A glutamate juts from the first helix of UPF0102 protein UX10_C0037G0009, from Candidatus Magasanikbacteria, in a site otherwise rich in hydrophobic side chains and arginines. This protein, or possibly one domain of it, was the target for a 66-residue minibinder. All structures and outcomes here were computed, and no binding was measured experimentally.

Target sequence: MLGAYGENLAAEFLLRHGFQILARNFRARGAELDIIARKEDALYFVEVKTRSGVSYGAPESAIHYYKQQHMRFAAQIFLARNPSYADNEMHLSSVAVGVDSAARRVRLRFFRDLG

Starting binder sequence: MEEKMKEKITDNGKEIEYDYSFSYLISFLYKKIKELSSSSSSSSFGLSLKDYEDLLKFLLDLWKKN

This is the structural model for those sequences.
């Protein structure tokens, strides 16, 4: 499934850039986070979006607002379960993965802070 | 083979962009598979050997279609 390949590409991208992955596909009470990562003293709660084709679509602003609320909820549950991270700086992040098979290219865009 | 990487900073956050060719990624994936096969190390939350093999097959299949 395209989404699963996109998440693996995002995870590899993060690992290559010095991130430690703490959890993947974190699910709690109807909310989910694709990747939870740490770099230095900061936490990154990451949503991965994967697209195929030639279109490089703009970020969906209305969805990002509602999605950010759900990401914050999932992050709060993770922190409650992992109190040793409570004092870390936190970021709600995303990785956009574009797979362009016609051009034979993969693009990854990391957005450190959504809001 | 290796493509240029671009780093952008936006008004409200850091944005980093990378653009990779299939050939670069395929070469990278072969190297990773070899490393994991010979080292017997494993990643609990990173990519497994199977994950890298699945990615390689995915990119090779897309390559053949075009």
């Amino acid at each position: 499934m395209l989404g699963a390949y996109g998440e693996n590409l995002a995870a590899e991208f993060l690992l290559r850039h010095g991130f430690q992955i703490l959890a993947r596909n974190f699910r709690a009470r109807g909310a989910e986070l694709d990747i939870i990562a740490r770099k230095e003293d900061a936490l990154y709660f990451v949503e991965v979006k994967t697209r195929s084709g030639v279109s490089y679509g703009a970020p969906e602003s209305a969805i990002h607002y509602y999605k950010q609320q759900h990401m914050r909820f999932a992050a709060q549950i993770f922190l409650a379960r992992n109190p040793s991270y409570a004092d870390n700086e936190m970021h709600l992040s995303s990785v956009a993965v574009g797979v362009d098979s016609a051009a034979r290219r993969v693009r990854l865009r990391f957005f450190r802070d959504l809001g | 083979m290796e493509e240029k990487m671009k780093e952008k900073i936006t008004d409200n956050g850091k944005e980093i962009e990378y653009d990779y060719s299939f050939s670069y990624l395929i070469s990278f994936l072969y190297k990773k598979i070899k490393e994991l096969s010979s080292s017997s190390s494993s990643s609990s939350f990173g990519l497994s050997l199977k994950d890298y093999e699945d990615l390689l097959k995915f990119l090779l299949d897309l390559w053949k279609k075009n």

The binder's second strand paired with the target's strand around Val106 to Phe110, while its two helices and a loop covered the neighbouring target helix, including that glutamate, Glu12. Substitutions always refer to the binder. Each candidate was made from, and compared with, the best design so far, called the working design.

Y18K+L59F was predicted to be beneficial and became the working design. Strand residue Lys18 kept the backbone hydrogen bond to target Leu108 and contact with Phe13 and His17, but lost the tyrosine's hydrogen bond to His17. In the second helix, Leu59 had only grazed target Val106, whereas Phe59 rested against both Val106 and Leu9. Better filling of this hydrophobic patch plausibly helped, although neither substitution was tested alone.

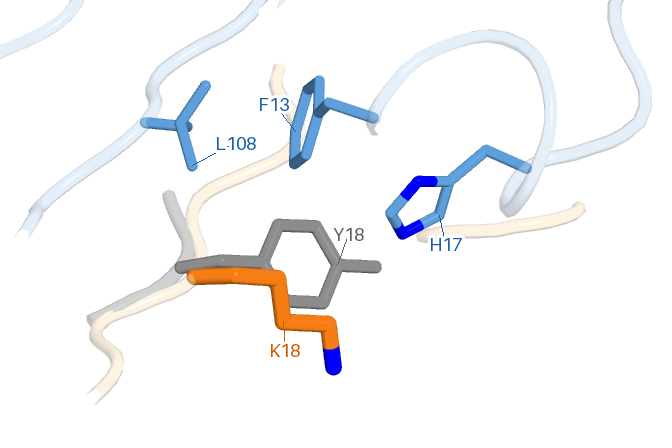
Y18K beside target Phe13, His17 and Leu108, with the old side chain gray, the new one orange and target residues blue. In every panel, a dashed line is a polar contact in that particular model; a bond that most other predictions lack is treated as absent in the text.

Y24W+Y52K was predicted to be strongly deleterious. In the first helix, Trp24 lay against target Arg16 without the tyrosine's hydrogen bond. In the second, Tyr52 had both covered and hydrogen-bonded to target Glu12, while Lys52 offered only a salt bridge, and binder Leu47 lost contact with target Ala11. An exposed ion pair may have been a poor replacement for the ring.

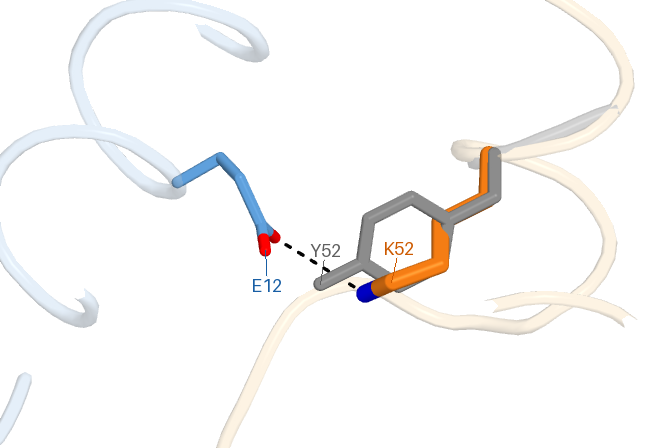
Y52K beside target Glu12.

For N12D+E17D+Y24T, the predicted effect was neutral, and the working design was retained. The shorter Asp17 kept the strand's salt bridge to target Arg107 but not to Arg109, and loop position 12 still barely reached the target. Thr24 gave up the hydrogen bond to target Arg16, suggesting that this bond was dispensable.

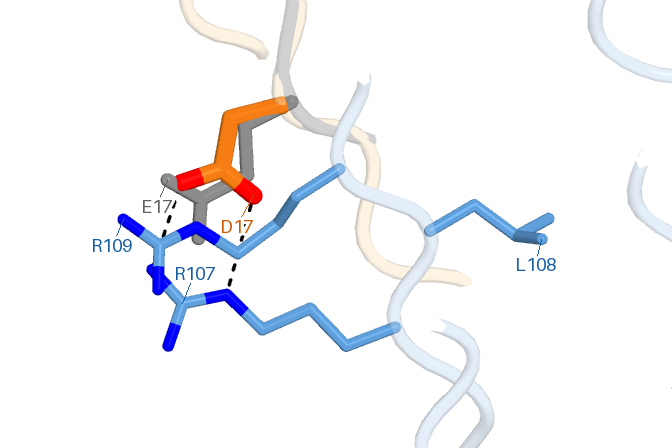
E17D with target Arg107, Leu108 and Arg109.

E15V+K65Q was likewise predicted to be neutral and was not adopted. Valine met target Phe111 as the strand's glutamate had, and position 65, near the binder's end, made no steady contact with either side chain. Binder Glu17 lost its salt bridge to target Arg109 at no apparent cost.

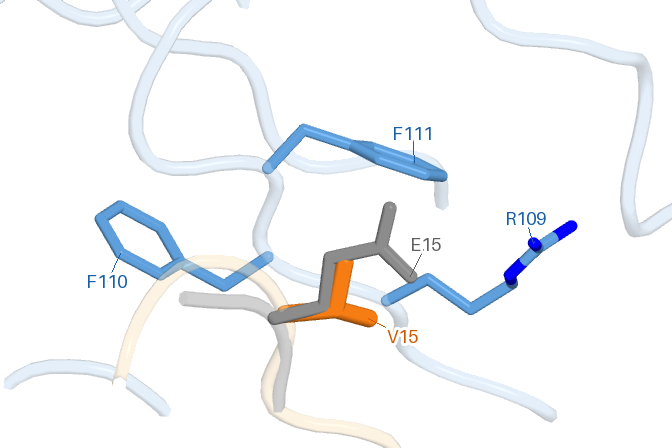
E15V near target Arg109, Phe110 and Phe111.

N12Q+Y20F gave a neutral prediction and was set aside. Gln12 added a hydrogen bond, involving backbone, with target Arg112. Phe20 preserved both the strand pairing with target Val106 and the contact with Leu108, so the tyrosine hydroxyl appeared to contribute little.

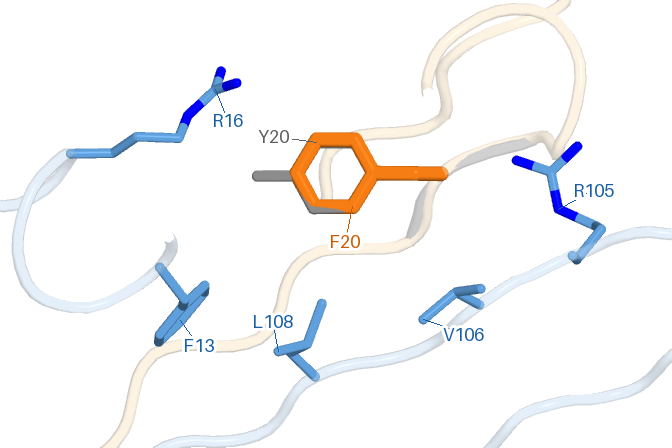
Y20F among target Phe13, Arg16, Arg105, Val106 and Leu108.

L47F+D51E was predicted to be deleterious. Loop residue Phe47 touched the same target residues as leucine: Asn8, Ala11 and Glu12. Glu51 left target Asn8 for a salt bridge with Arg24, and binder Tyr52 no longer lay against target Glu12. The bulkier pair may have disturbed the fit along this helix.

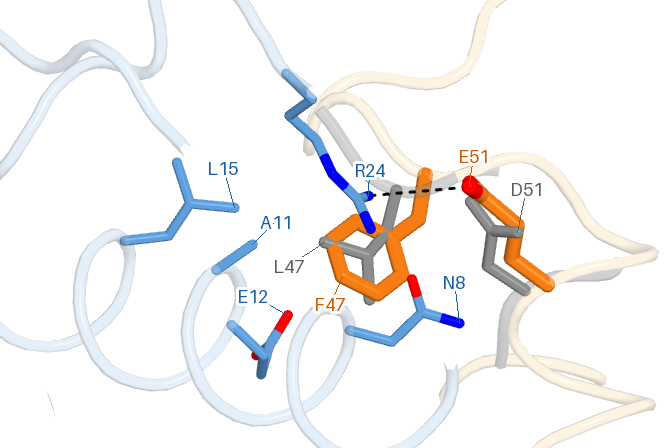
L47F and D51E with target Asn8, Ala11, Glu12, Leu15 and Arg24.

The prediction for N12Y+L55V was deleterious. Position 12 remained peripheral, only brushing target Arg112. In the second helix, Leu55 had spanned target Tyr5, Asn8 and Leu9, but valine fell short of Tyr5. That lost reach, perhaps with valine's weaker preference for helices, was the likelier cause.

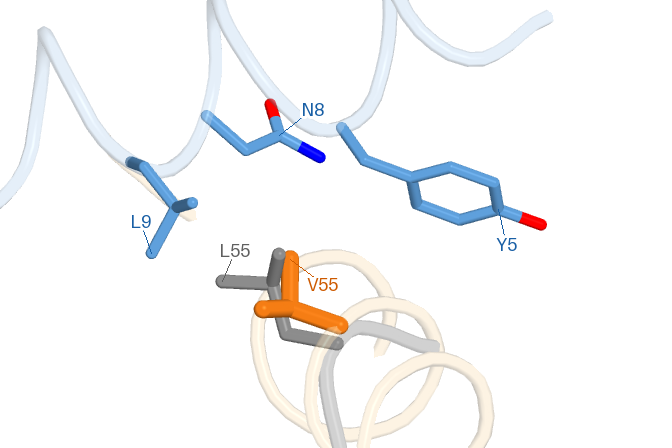
L55V facing target Tyr5, Asn8 and Leu9.

F22H+D51V+F58Q was predicted to be markedly deleterious. Phe22, at the start of the first helix, had nestled among target Val99, Ser101, Arg104, Arg105 and Val106; histidine retained only Arg104, including the backbone hydrogen bond. Gln58 kept target Tyr5 but lost Leu2, while Val51 still touched Asn8. Binder Phe59 also shifted from target Leu9 to Tyr5. Replacing both phenylalanines with polar residues probably weakened the hydrophobic centre of the interface.

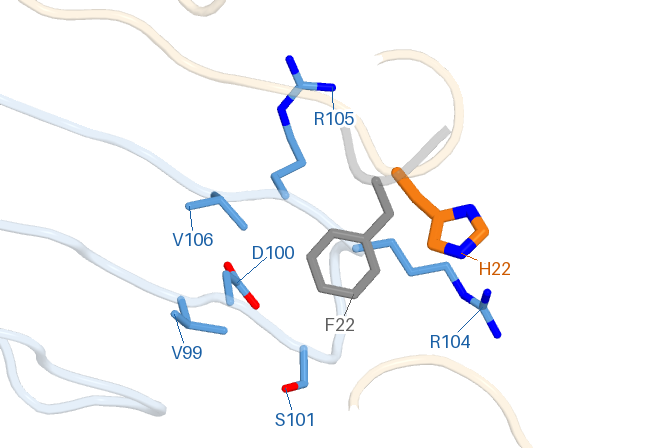
F22H amid target Val99, Asp100, Ser101, Arg104, Arg105 and Val106.

T10V+E17Q+K65S was predicted to be neutral, leaving the working design unchanged. Positions 10 and 65 had no lasting target contact before or after. Gln17 still lay along target Arg107 and Arg109, with a hydrogen bond to Arg109 replacing the salt bridges, so the charge seemed unnecessary.

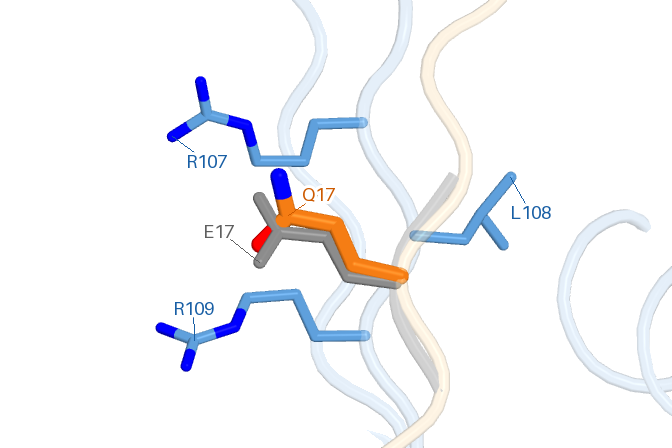
E17Q alongside target Arg107, Leu108 and Arg109.

For K18E+F28K+G46D, the predicted effect was deleterious. Glu18 gained a salt bridge to target Arg16 and a hydrogen bond to His17, and loop residue Asp46 settled against Leu15. Lys28, in the first helix, lost the phenylalanine's contact with target Glu12, while binder Glu17 and Tyr24 lost polar bonds to target arginines. Placing an acid against leucine may have been costly, but the contacts identified no single cause.

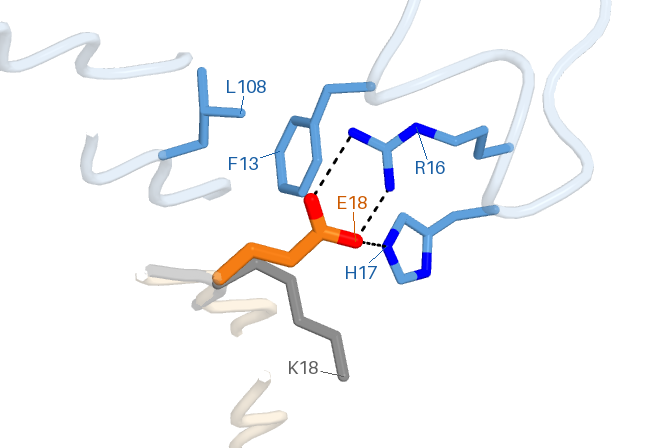
K18E with target Phe13, Arg16, His17 and Leu108.

E17V+D51N was neutral in the prediction and was not kept. Val17 touched target Arg107 and Arg109 without any salt bridge, and Asn51 met Asn8 as aspartate had. Neither acid appeared essential, perhaps because exposed ion pairs gain little over contact with water.

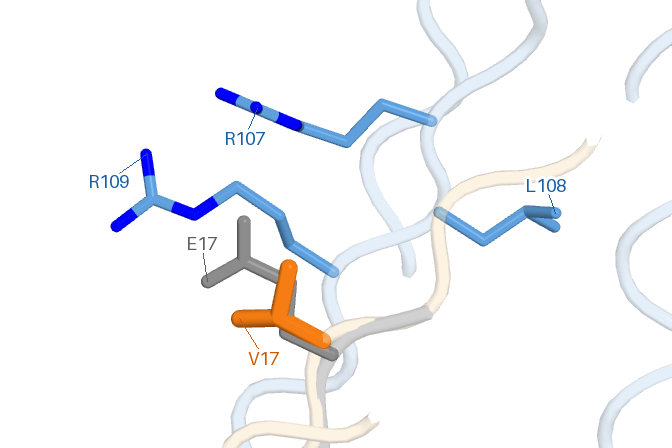
E17V next to target Arg107, Leu108 and Arg109.

Y52K+L55I was predicted to be strongly deleterious. Lys52 again replaced the tyrosine's packing and hydrogen bond at target Glu12 with a salt bridge, and binder Leu47 again lost target Ala11. Ile55, like valine, failed to reach target Tyr5. Both candidates containing Y52K fared very poorly, which implicated it, although it was never isolated.

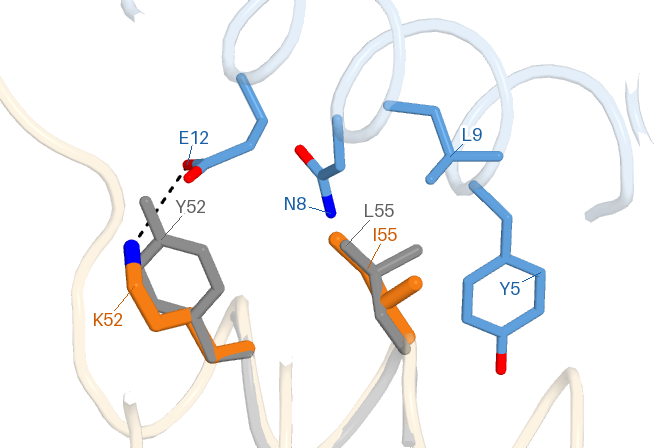
L55I and Y52K against target Tyr5, Asn8, Leu9 and Glu12.

G13R+F22N was predicted to be deleterious. Loop residue Arg13 scarcely touched target Arg112, much like glycine. Asn22 kept the backbone hydrogen bond and contact with target Arg104 but lost Val99, Ser101, Arg105 and Val106. As with histidine, a smaller polar side chain seemed unable to fill the phenylalanine's pocket.

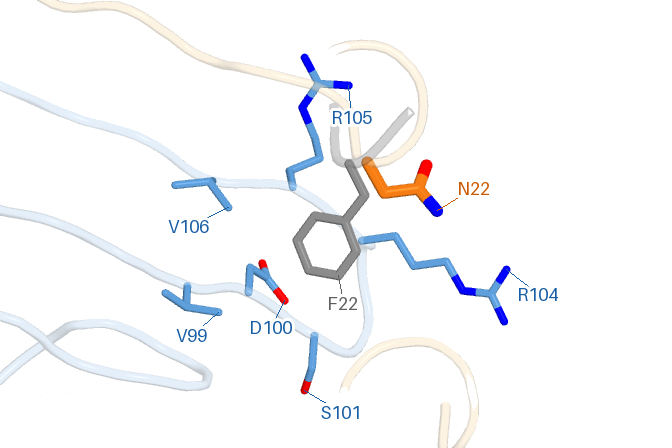
F22N among target Val99, Asp100, Ser101, Arg104, Arg105 and Val106.

F45W+L47V produced a neutral prediction and was not carried forward. Trp45 only skimmed target Leu15, on which phenylalanine had rested. Val47 kept target Ala11 and traded Asn8 and Glu12 for Leu15, while binder Asp51 gained a salt bridge to target Arg24. The loop apparently accommodated more than one hydrophobic arrangement.

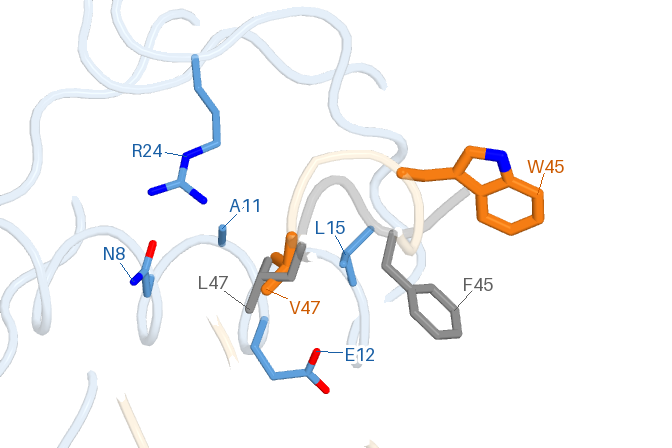
L47V and F45W near target Asn8, Ala11, Glu12, Leu15 and Arg24.

S21P+S44T was predicted to be neutral, so the working design stood. At the end of the binder's strand, Pro21 pressed against target Arg105, which serine had hardly reached, without evident gain. Loop position 44 made no steady target contact in either form.

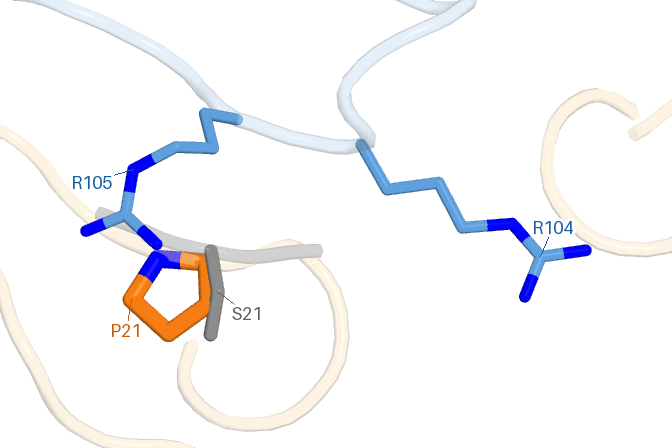
S21P beside target Arg104 and Arg105.

The prediction for G13E+I16L was also neutral, and the pair was dropped. Glu13 formed a new salt bridge with target Lys39. Leu16 maintained the strand pairing with target Phe110 and contact with it and His17, but lost isoleucine's contact with Phe13. These changes were either minor or offset each other.

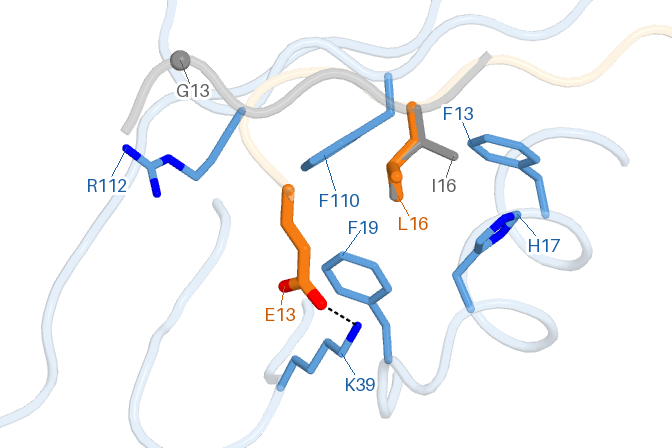
I16L and G13E with target Phe13, His17, Phe19, Lys39, Phe110 and Arg112.

Y20M+G46A was predicted to be beneficial and became the working design. Met20 kept the backbone hydrogen bond to target Val106, and its side chain lay against Val106 instead of Leu108, while binder Leu25 moved from target Val106 to Leu9. Ala46 made firm contact with target Leu15, which glycine had only brushed. Flexible methionine and an added methyl group may have improved the nonpolar fit, but their contributions were not separated.

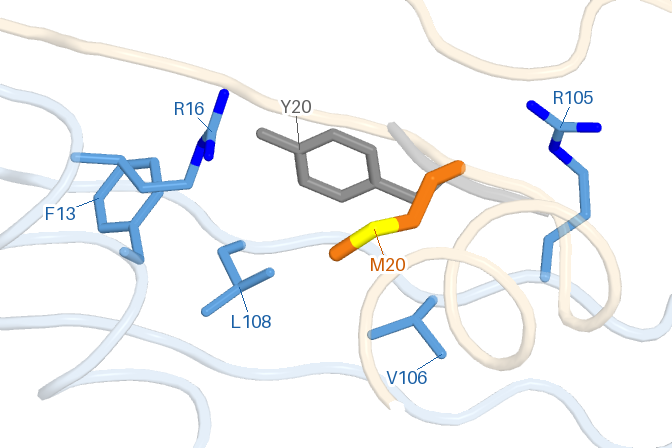
Y20M with target Phe13, Arg16, Arg105, Val106 and Leu108.

For F28Q+W63N+K65Q, the predicted effect was beneficial, and all three were adopted. Gln28 lost the phenylalanine's packing against target Glu12 and Arg16. Asn63, ending the second helix, gave up tryptophan's packing against target Arg104 but kept a backbone-mediated hydrogen bond to it, and Gln65 added another. Binder Ala46 also reached target Ile21. Polar residues may have suited these edges, but the contacts explained the gain poorly, and K65Q had earlier been part of a neutral candidate.

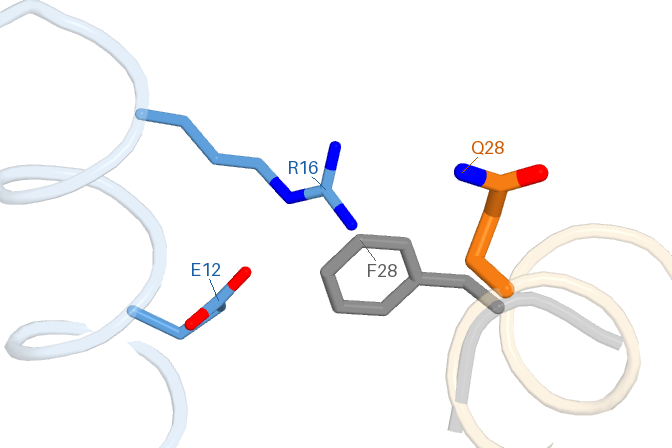
F28Q near target Glu12 and Arg16.

That working design was the best overall, carrying Y18K+Y20M+F28Q+G46A+L59F+W63N+K65Q. It was predicted to be a large improvement on the start, with a confidently modelled interface.

Final binder sequence: MEEKMKEKITDNGKEIEKDMSFSYLISQLYKKIKELSSSSSSSSFALSLKDYEDLLKFFLDLNKQN

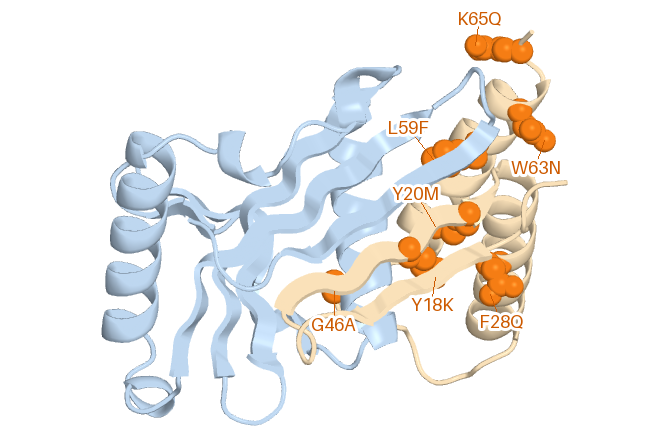
The final complex, with the target pale blue, the binder pale orange and side chains differing from the start shown as orange spheres.

The predictions favored a binder whose strand paired with the target's backbone from Arg104 to Arg112, supported by hydrophobic packing. This meant phenylalanine at binder position 22 for the pocket by target Val99 and Val106, leucine at 55 and phenylalanine at 58 to reach target Tyr5 and Leu2, and phenylalanine at 59 over target Leu9 and Val106. Tyrosine at 52 was favored for covering and hydrogen-bonding to target Glu12. Methionine at 20, alanine at 46 and an aliphatic residue at 47 fitted the surrounding surface, while polar residues were acceptable at 28, 63 and 65.

Although these preferences came from combined substitutions, the predictions argued against polar residues at 22, lysine at 52, beta-branched residues at 55 and enlarging 47 and 51 together. They gave little reason to pursue extra salt bridges, since position 17 tolerated losing its charge and no candidate whose substitutions formed a new ion pair improved predicted binding.